# Reshaping a nanobody against UPF0235 protein B5V00_15990

The surface our nanobody covers is mostly helical, with positively charged side chains lying beside hydrophobic ones and loops around the edges. It belongs to the bacterial UPF0235 protein B5V00_15990. Every structure and outcome here is computed from a structural model, so treat each as plausible but untested by experiment.

The target sequence: MPCLQSTADGVVLAILVQPRASRNQLVGMQGNELKVRLTSPPVEGAANKLCGRFFSKLFGIARGQVELIAGDKSRHKRLLLHGVSESDARRVLSEYLPSDS

The starting nanobody: EVQLVESGGGLVQPGGSLRLSCAASGFSFSDDDYIGWVRRAPGKGEELVARIVPSFGLTSYADSVKGRFTISADISKNTAYLQMNSLRVEDTAVYYCAKAKGDRASSPSDYDYWGQGTLVTVSS

Co-folded model of the target and the binder:
């Protein structure tokens, strides 16, 4: 998956955030990014906090295992999922993404 | 005190449908907790058939029930549901609603608050 990059510490997930949504939802791939709708208000840091909560629950990992490594003030964000392999992340995301094959 | 109360079990013929409910108290579905349905058949182990994070609508299913069962939640009623369609004799079990004790919820051992269970019997 182009949104996943394996590292020594886990996997990096590239996301595109759509804030002010009516509900939190994985939308699908947009380019090389995983698009996500979040209910966060237009308050600085709210989207980042909600990203941490959402993706920790999606991957079944602790909140502290989700680290925002890029995009603090951008809708284009990169999250390091500590202790998560690229193959496990691919398996989890496949349940929510439409098949292109 | 966390409490989970299941209802909706009963006797149904193969191919039939049944909807289970789980009324929760002592915590809110707007919190990011996992809620799961675990079934236990006589002489068999426990199986986590479905789970949901109600605050995010994130769901997961066991392969044995995928496409036939649907887990859902109503945050305003603090209640979870399991819609069971196309029921088979092998779905006969006591169904428990459960809440996870930590950040993991992929197996029955991850759940520490359990309801009393509701019996589902699929028989002609």
């Amino acid at each position: 998956m182009p949104c996943l990059q394996s590292t020594a510490d886990g996997v990096v997930l590239a996301i595109l955030v759509q804030p002010r949504a009516s509900r939190n939802q994985l939308v699908g791939m947009q380019g090389n990014e995983l698009k996500v709708r979040l209910t966060s208000p237009p308050v600085e840091g709210a989207a980042n906090k909600l990203c941490g909560r959402f993706f920790s629950k999606l991957f079944g990992i602790a909140r502290g295992q989700v680290e925002l490594i890029a995009g603090d003030k951008s809708r284009h964000k990169r999250l390091l999922l500590h202790g998560v392999s690229e193959s496990d992340a691919r398996r989890v995301l496949s349940e929510y993404l439409p098949s292109d094959s | 005190e966390v409490q989970l109360v299941e209802s909706g079990g009963g006797l149904v013929q193969p191919g039939g449908s049944l909807r289970l409910s789980c009324a929760a108290s002592g915590f809110s579905f707007s919190d990011d907790d996992y809620i799961g349905w675990v079934r236990r058949a006589p002489g068999k182990g426990e199986e986590l058939v479905a789970r949901i994070v109600p605050s995010f609508g994130l769901t997961s299913y066991a392969d044995s029930v995928k496409g036939r069962f649907t887990i859902s939640a109503d945050i305003s009623k603090n209640t979870a549901y399991l819609q069971m369609n196309s029921l088979r004799v092998e779905d006969t079990a006591v169904y428990y609603c459960a809440k996870a004790k930590g950040d993991r919820a992929s197996s029955p051992s991850d759940y520490d608050y359990w309801g009393q269970g509701t019996l589902v019997t699929v028989s002609s």

At the outset, the binder's Asp32 and Tyr34 in CDR1, and its Val53, Phe56 and Leu58 in CDR2, gather around Lys57 on a target helix. Binder Thr59 reaches target Tyr96, and binder Asp103, in CDR3, meets a target loop. Numbering is sequential along each chain. We compare each candidate with the template, meaning the best design so far.

## Aspartate 103 to methionine

We begin by changing the binder's aspartate 103 to methionine, and predicted binding is about the same. Both side chains rest against target Ala62, which suggests that this contact does not need a charge. A salt bridge appears between binder Lys66 and target Glu95 without evident benefit, and the template stays.

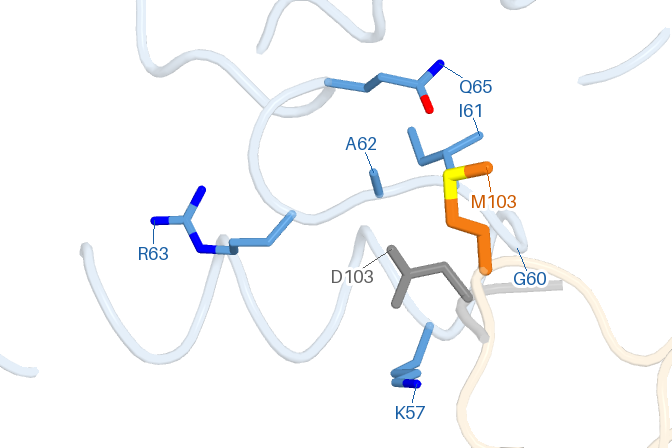
Aspartate 103 to methionine, with the old side chain gray, the new one orange, and target residues including Ile61, Ala62 and Arg63 blue. Each close-up shows one of several predicted models, with close polar atoms joined by dashes; the description keeps to bonds found in a majority of the models.

## Glycine 57 to aspartate

With the binder's glycine 57 changed to aspartate, predicted binding is stronger. Neither residue makes a lasting contact with the target from this CDR2 position, so direct contacts do not explain the gain. Aspartate might restrain the loop or complement the positive surface. This candidate becomes the template.

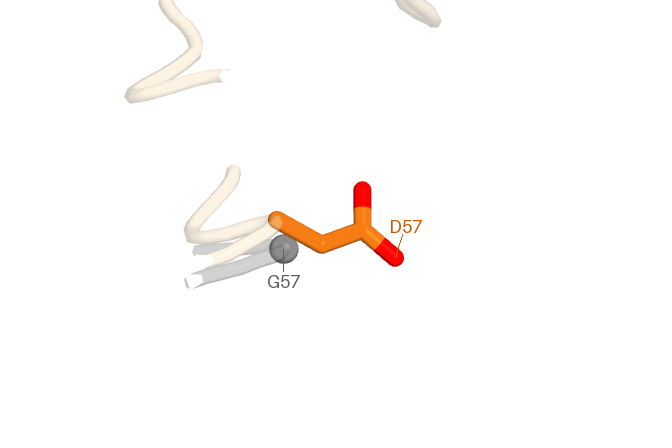
Glycine 57 to aspartate, with no target residue near enough to draw.

## Aspartate 32 to alanine

The modelled interface deteriorates when we take aspartate 32 to alanine. The aspartate forms a salt bridge with target Arg53 and a backbone hydrogen bond to target Lys57, whereas alanine only grazes them. Losing the charge pair is the likely cost. The template's hydrogen bond from binder Ser60 to target Glu95 also goes, and we keep the aspartate.

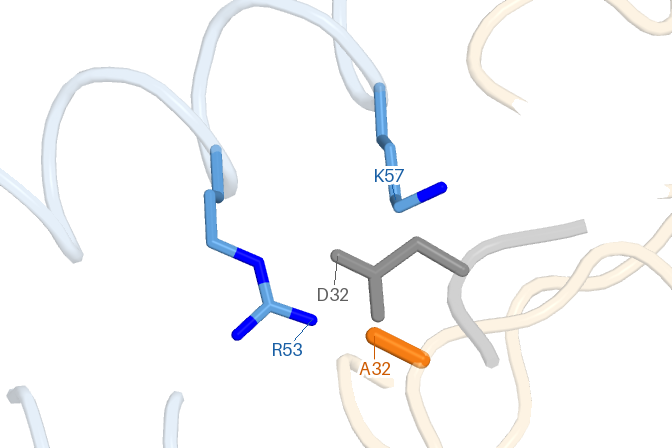
Aspartate 32 to alanine, beside target Arg53 and Lys57.

## Phenylalanine 56 to valine

Next comes phenylalanine 56 to valine, and predicted binding is weaker. The ring lies across target Asn24, Leu50, Arg53, Phe54 and Lys57. Valine still touches Arg53 and Phe54 and makes a backbone hydrogen bond to Asn24, but it may be too short for the site. Binder Thr59 loses its backbone hydrogen bond to target Tyr96, and gains elsewhere, including a salt bridge from binder Asp57 to target Arg23, do not compensate.

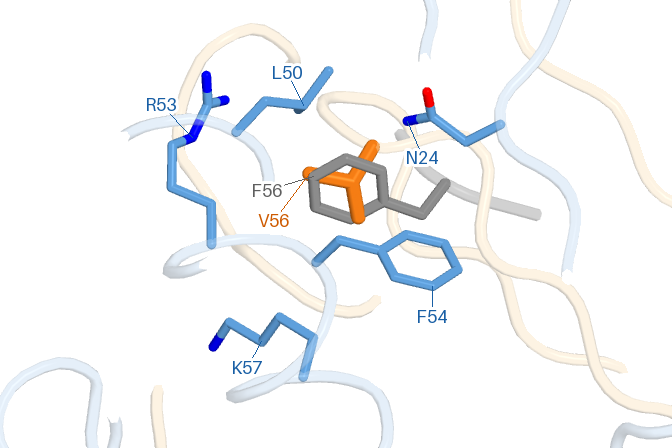
Phenylalanine 56 to valine, among target Asn24, Leu50, Arg53, Phe54 and Lys57.

## Aspartate 32 to glutamine and phenylalanine 56 to tyrosine

Combining aspartate 32 to glutamine with phenylalanine 56 to tyrosine makes predicted binding far weaker. Neutral glutamine gives up the salt bridge to target Arg53. Tyrosine stays against target Phe54 and Lys57 but loses Asn24, Leu50 and Arg53. Because the substitutions arrive together, we cannot divide the damage between them.

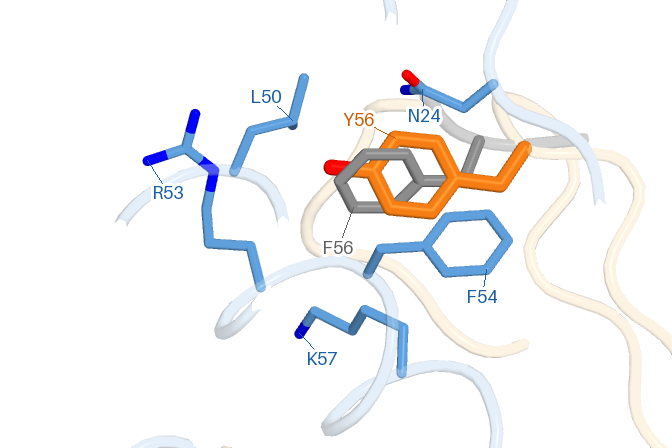
Phenylalanine 56 to tyrosine, with target Asn24, Leu50, Arg53, Phe54 and Lys57.

## Aspartate 32 to tryptophan and tyrosine 34 to phenylalanine

This candidate takes aspartate 32 to tryptophan and tyrosine 34 to phenylalanine, and the modelled interface deteriorates. Tryptophan leans on target Leu50 and Arg53 but cannot form the salt bridge. Phenylalanine remains against target Lys57, without the hydroxyl that bonded to its backbone. Binder Asp103 picks up a salt bridge to that lysine, yet the template remains ahead.

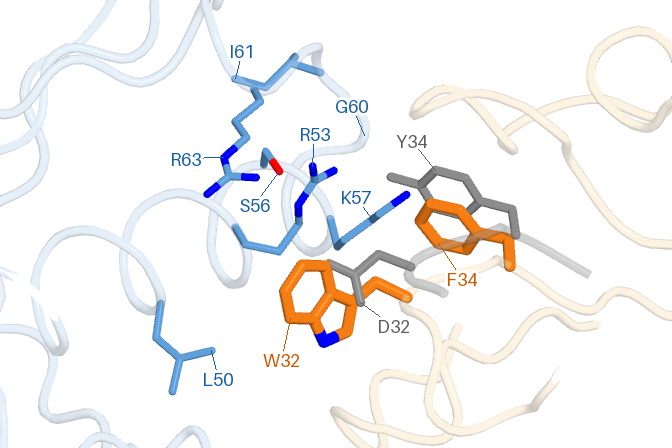
Aspartate 32 to tryptophan and tyrosine 34 to phenylalanine, near target Leu50, Arg53 and Lys57.

## Valine 53 to glutamate

Predicted binding is much weaker after changing the binder's valine 53 to glutamate. Valine sits against target Lys57, so an acid might seem a natural partner, but the candidate cannot be placed reliably on the target. Much of a lysine side chain is hydrocarbon, and valine probably suits that portion better than a charged group does.

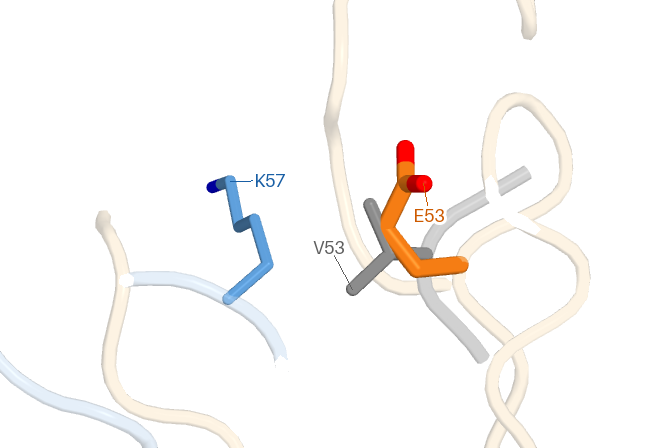
Valine 53 to glutamate, next to target Lys57.

## Tyrosine 34 to glutamate

Take tyrosine 34 to glutamate, and the modelled interface deteriorates sharply. Tyrosine lies along target Lys57 and hydrogen-bonds to its backbone, while glutamate finds no stable partner. Binder Asp103 also parts from target Ala62. Here too, nonpolar surface against the lysine seems to be worth more than an opposite charge.

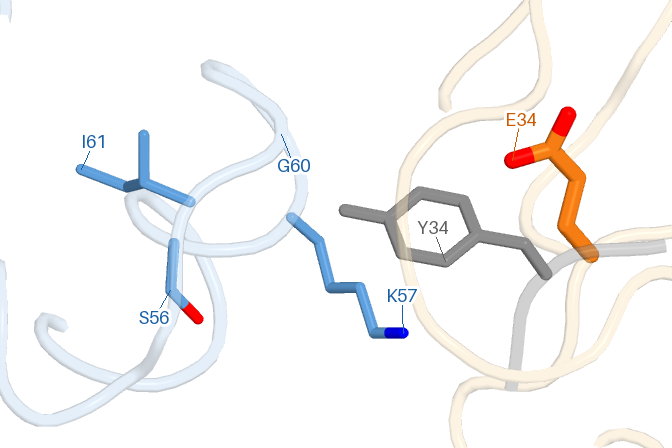
Tyrosine 34 to glutamate, with target Ser56, Lys57, Gly60 and Ile61.

## Aspartate 32 to tryptophan

On its own, aspartate 32 to tryptophan leaves predicted binding far weaker. The backbone hydrogen bond to target Lys57 survives, but simple packing replaces the salt bridge with target Arg53, again pointing to the value of the charge. The loss was smaller when binder Phe34 accompanied this substitution, perhaps because of the extra bonds that binder Asp103 made in that candidate.

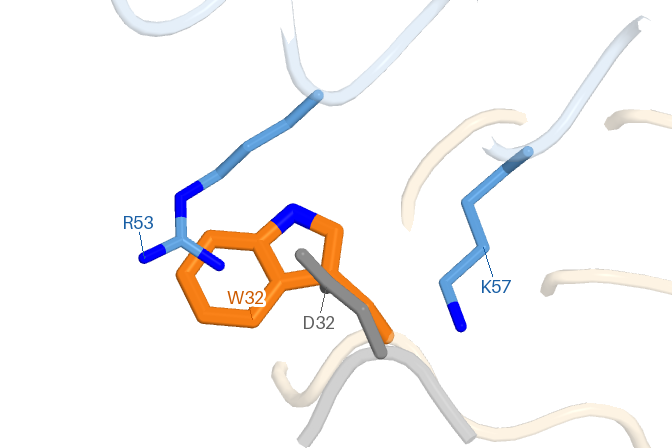
Aspartate 32 to tryptophan, beside target Arg53 and Lys57.

## Phenylalanine 56 to threonine

For phenylalanine 56 to threonine, predicted binding is far weaker. No dependable arrangement of the complex emerges, so we have no new contacts to read. A small, polar side chain is presumably a poor replacement for the ring that covers the target helix around Arg53 and Phe54.

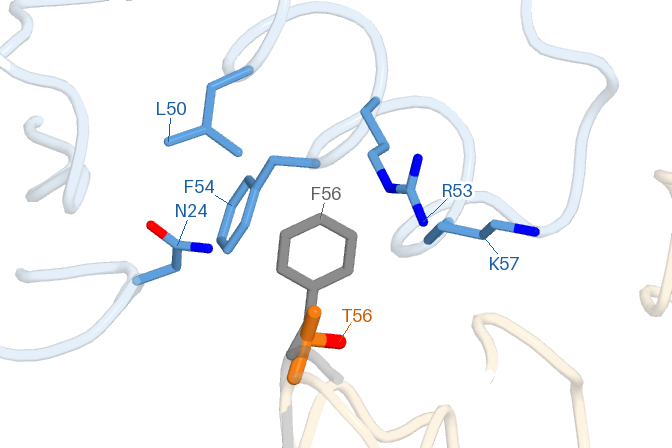
Phenylalanine 56 to threonine, among target Asn24, Leu50, Arg53, Phe54 and Lys57.

## Serine 28 to threonine

In CDR1 we now change serine 28 to threonine, and the modelled interface deteriorates. Neither residue holds a contact with the target. The hydrogen bond between binder Ser60 and target Glu95 disappears, but the contacts give no clear account of why an added methyl group here should matter.

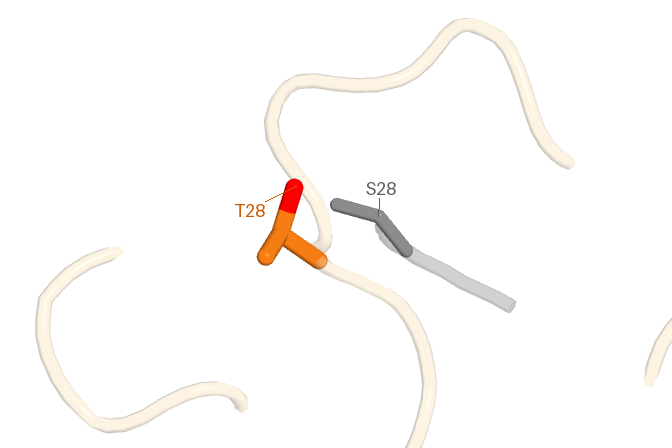
Serine 28 to threonine, with no target residue close enough to show.

## Leucine 58 to tryptophan and threonine 59 to methionine

Changing the binder's leucine 58 to tryptophan and threonine 59 to methionine gives much weaker predicted binding. In the template, the leucine nestles among target Phe54, Lys57, Leu58 and Tyr96, and the threonine makes a backbone hydrogen bond to that tyrosine. The candidate has no trustworthy placement. Crowding is a plausible cause, though neither substitution is tested alone.

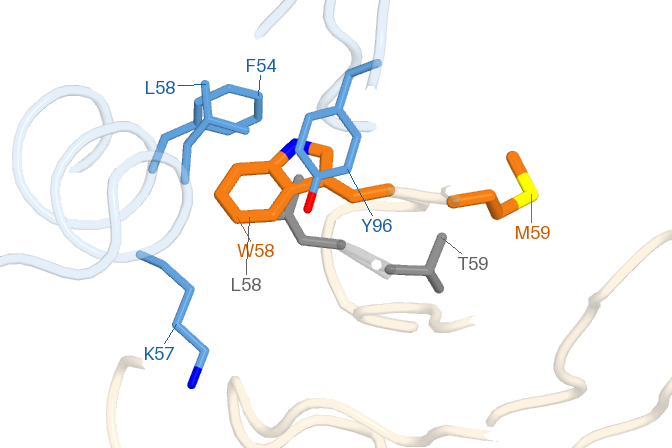
Leucine 58 to tryptophan and threonine 59 to methionine, with target Phe54, Lys57, Leu58 and Tyr96.

## Phenylalanine 56 to alanine

The modelled interface deteriorates severely with phenylalanine 56 to alanine. As with threonine, the binder's position on the target becomes uncertain. A lone methyl group probably leaves empty much of the space that the ring fills against the target helix.

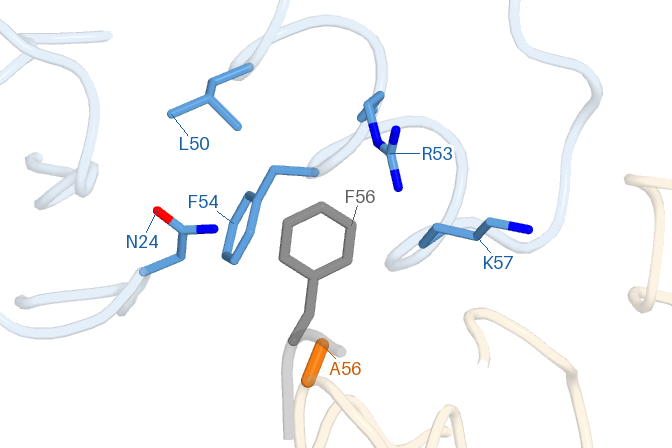
Phenylalanine 56 to alanine, with target Asn24, Leu50, Arg53, Phe54 and Lys57.

## Arginine 104 to leucine

Over in CDR3, arginine 104 to leucine makes predicted binding weaker. Arginine only brushes target Gly60, and leucine has no persistent contact at all. The bond from binder Ser60 to target Glu95 is lost too. These small changes explain little, although an exposed hydrophobic side chain may be unfavorable here.

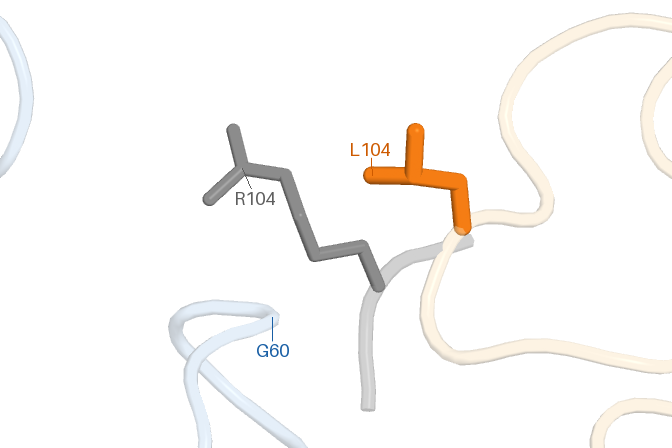
Arginine 104 to leucine, near target Gly60.

## Arginine 104 to lysine

When we take arginine 104 to lysine, predicted binding is essentially unchanged, and the template stays. Lysine keeps both the positive charge and the glancing contact with target Gly60, which may be why it fares better than leucine. Binder Ser60 again loses its bond to target Glu95, so that loss alone is unlikely to explain the earlier setbacks.

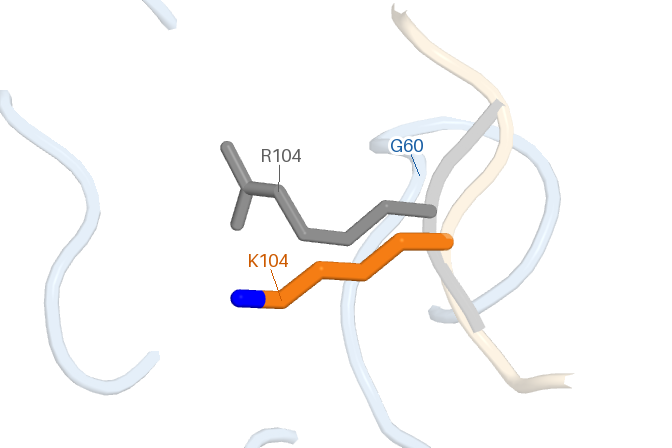
Arginine 104 to lysine, near target Gly60.

## Phenylalanine 56 to leucine

With phenylalanine 56 to leucine, the modelled interface improves. Leucine rests on target Arg53 and Lys57, a smaller footprint than the ring's, while binder Asp103 gains contact with target Ile61. The contacts alone do not settle why this helps. Leucine may simply fit best, being longer than valine, threonine or alanine and more adaptable than either aromatic ring. This candidate, which also carries binder Asp57, becomes the template.

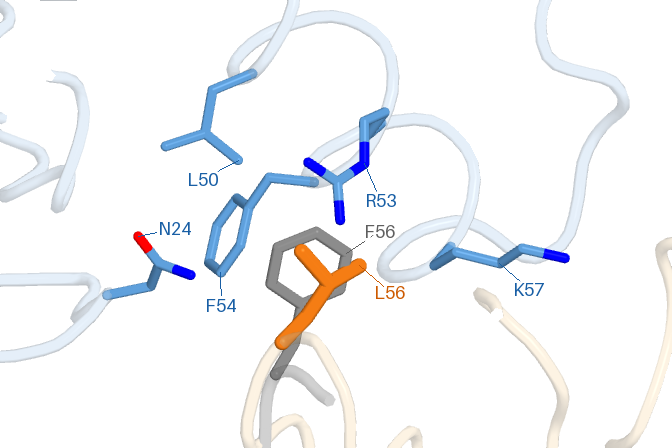
Phenylalanine 56 to leucine, among target Asn24, Leu50, Arg53, Phe54 and Lys57.

## Tyrosine 34 to phenylalanine

Predicted binding holds level for tyrosine 34 to phenylalanine. The hydrogen bond to the backbone of target Lys57 goes, but the ring stays against that residue. The hydroxyl appears dispensable, though new contacts may offset its loss, including a salt bridge from binder Asp103 to the same lysine. The template keeps its tyrosine.

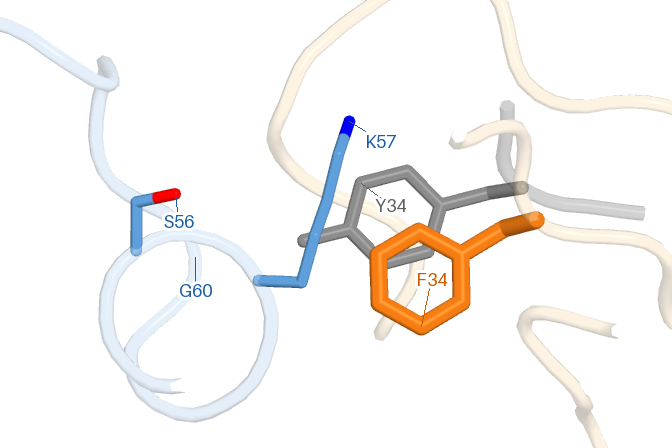
Tyrosine 34 to phenylalanine, beside target Ser56, Lys57 and Gly60.

## Tyrosine 34 to tryptophan and aspartate 103 to proline

This candidate pairs tyrosine 34 to tryptophan with aspartate 103 to proline, and predicted binding is stronger. Tryptophan lies against target Lys57 without the tyrosine's hydrogen bond. Proline keeps the contact with target Ile61 and lets go of Ala62. A broader ring or a stiffer CDR3 could be responsible, but we can credit only the pair. Both substitutions are carried forward.

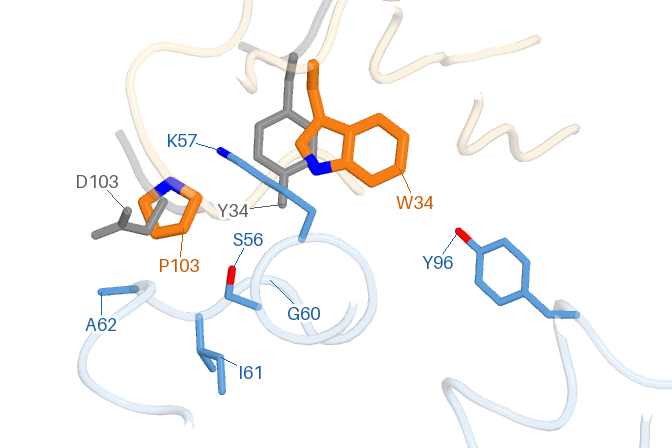
Tyrosine 34 to tryptophan and aspartate 103 to proline, with target residues including Lys57, Ile61 and Ala62.

## What this target asks of a binder

That last candidate is the best overall, with predicted binding far stronger than at the start and a confidently modelled interface. It combines glycine 57 to aspartate, phenylalanine 56 to leucine, tyrosine 34 to tryptophan and aspartate 103 to proline.

Its sequence: EVQLVESGGGLVQPGGSLRLSCAASGFSFSDDDWIGWVRRAPGKGEELVARIVPSLDLTSYADSVKGRFTISADISKNTAYLQMNSLRVEDTAVYYCAKAKGPRASSPSDYDYWGQGTLVTVSS

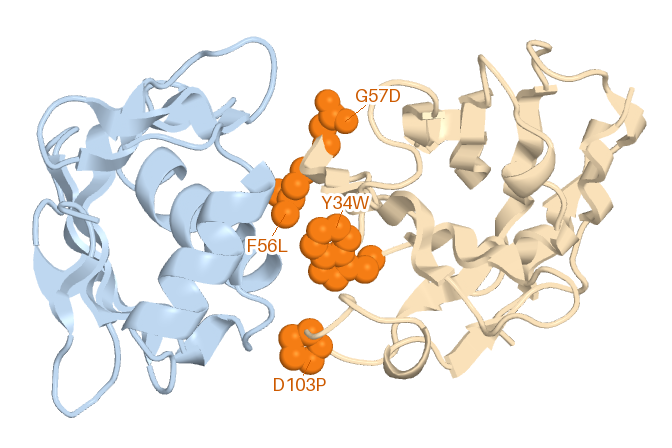
The final complex, with the target pale blue, the binder pale orange and the side chains that differ from the start as orange spheres.

The predictions favor a binder that surrounds target Lys57 with nonpolar surface. That means an aromatic ring at binder position 34, valine at 53, leucine at 56, and leucine at 58, which also reaches target Phe54, Leu58 and Tyr96. They favor aspartate at binder position 32, which in the final design forms salt bridges with target Arg53 and Arg63. Around this core, the preferred binder has aspartate at 57, a positive side chain at 104, and proline at 103 in company with tryptophan at 34.

The same predictions argue against removing the charge at binder position 32, shrinking 56 below the size of leucine, or enlarging 58 and 59 together. They also disfavor glutamate at 34 or 53: although this target surface is positive, those positions appear to need nonpolar contact with its lysine.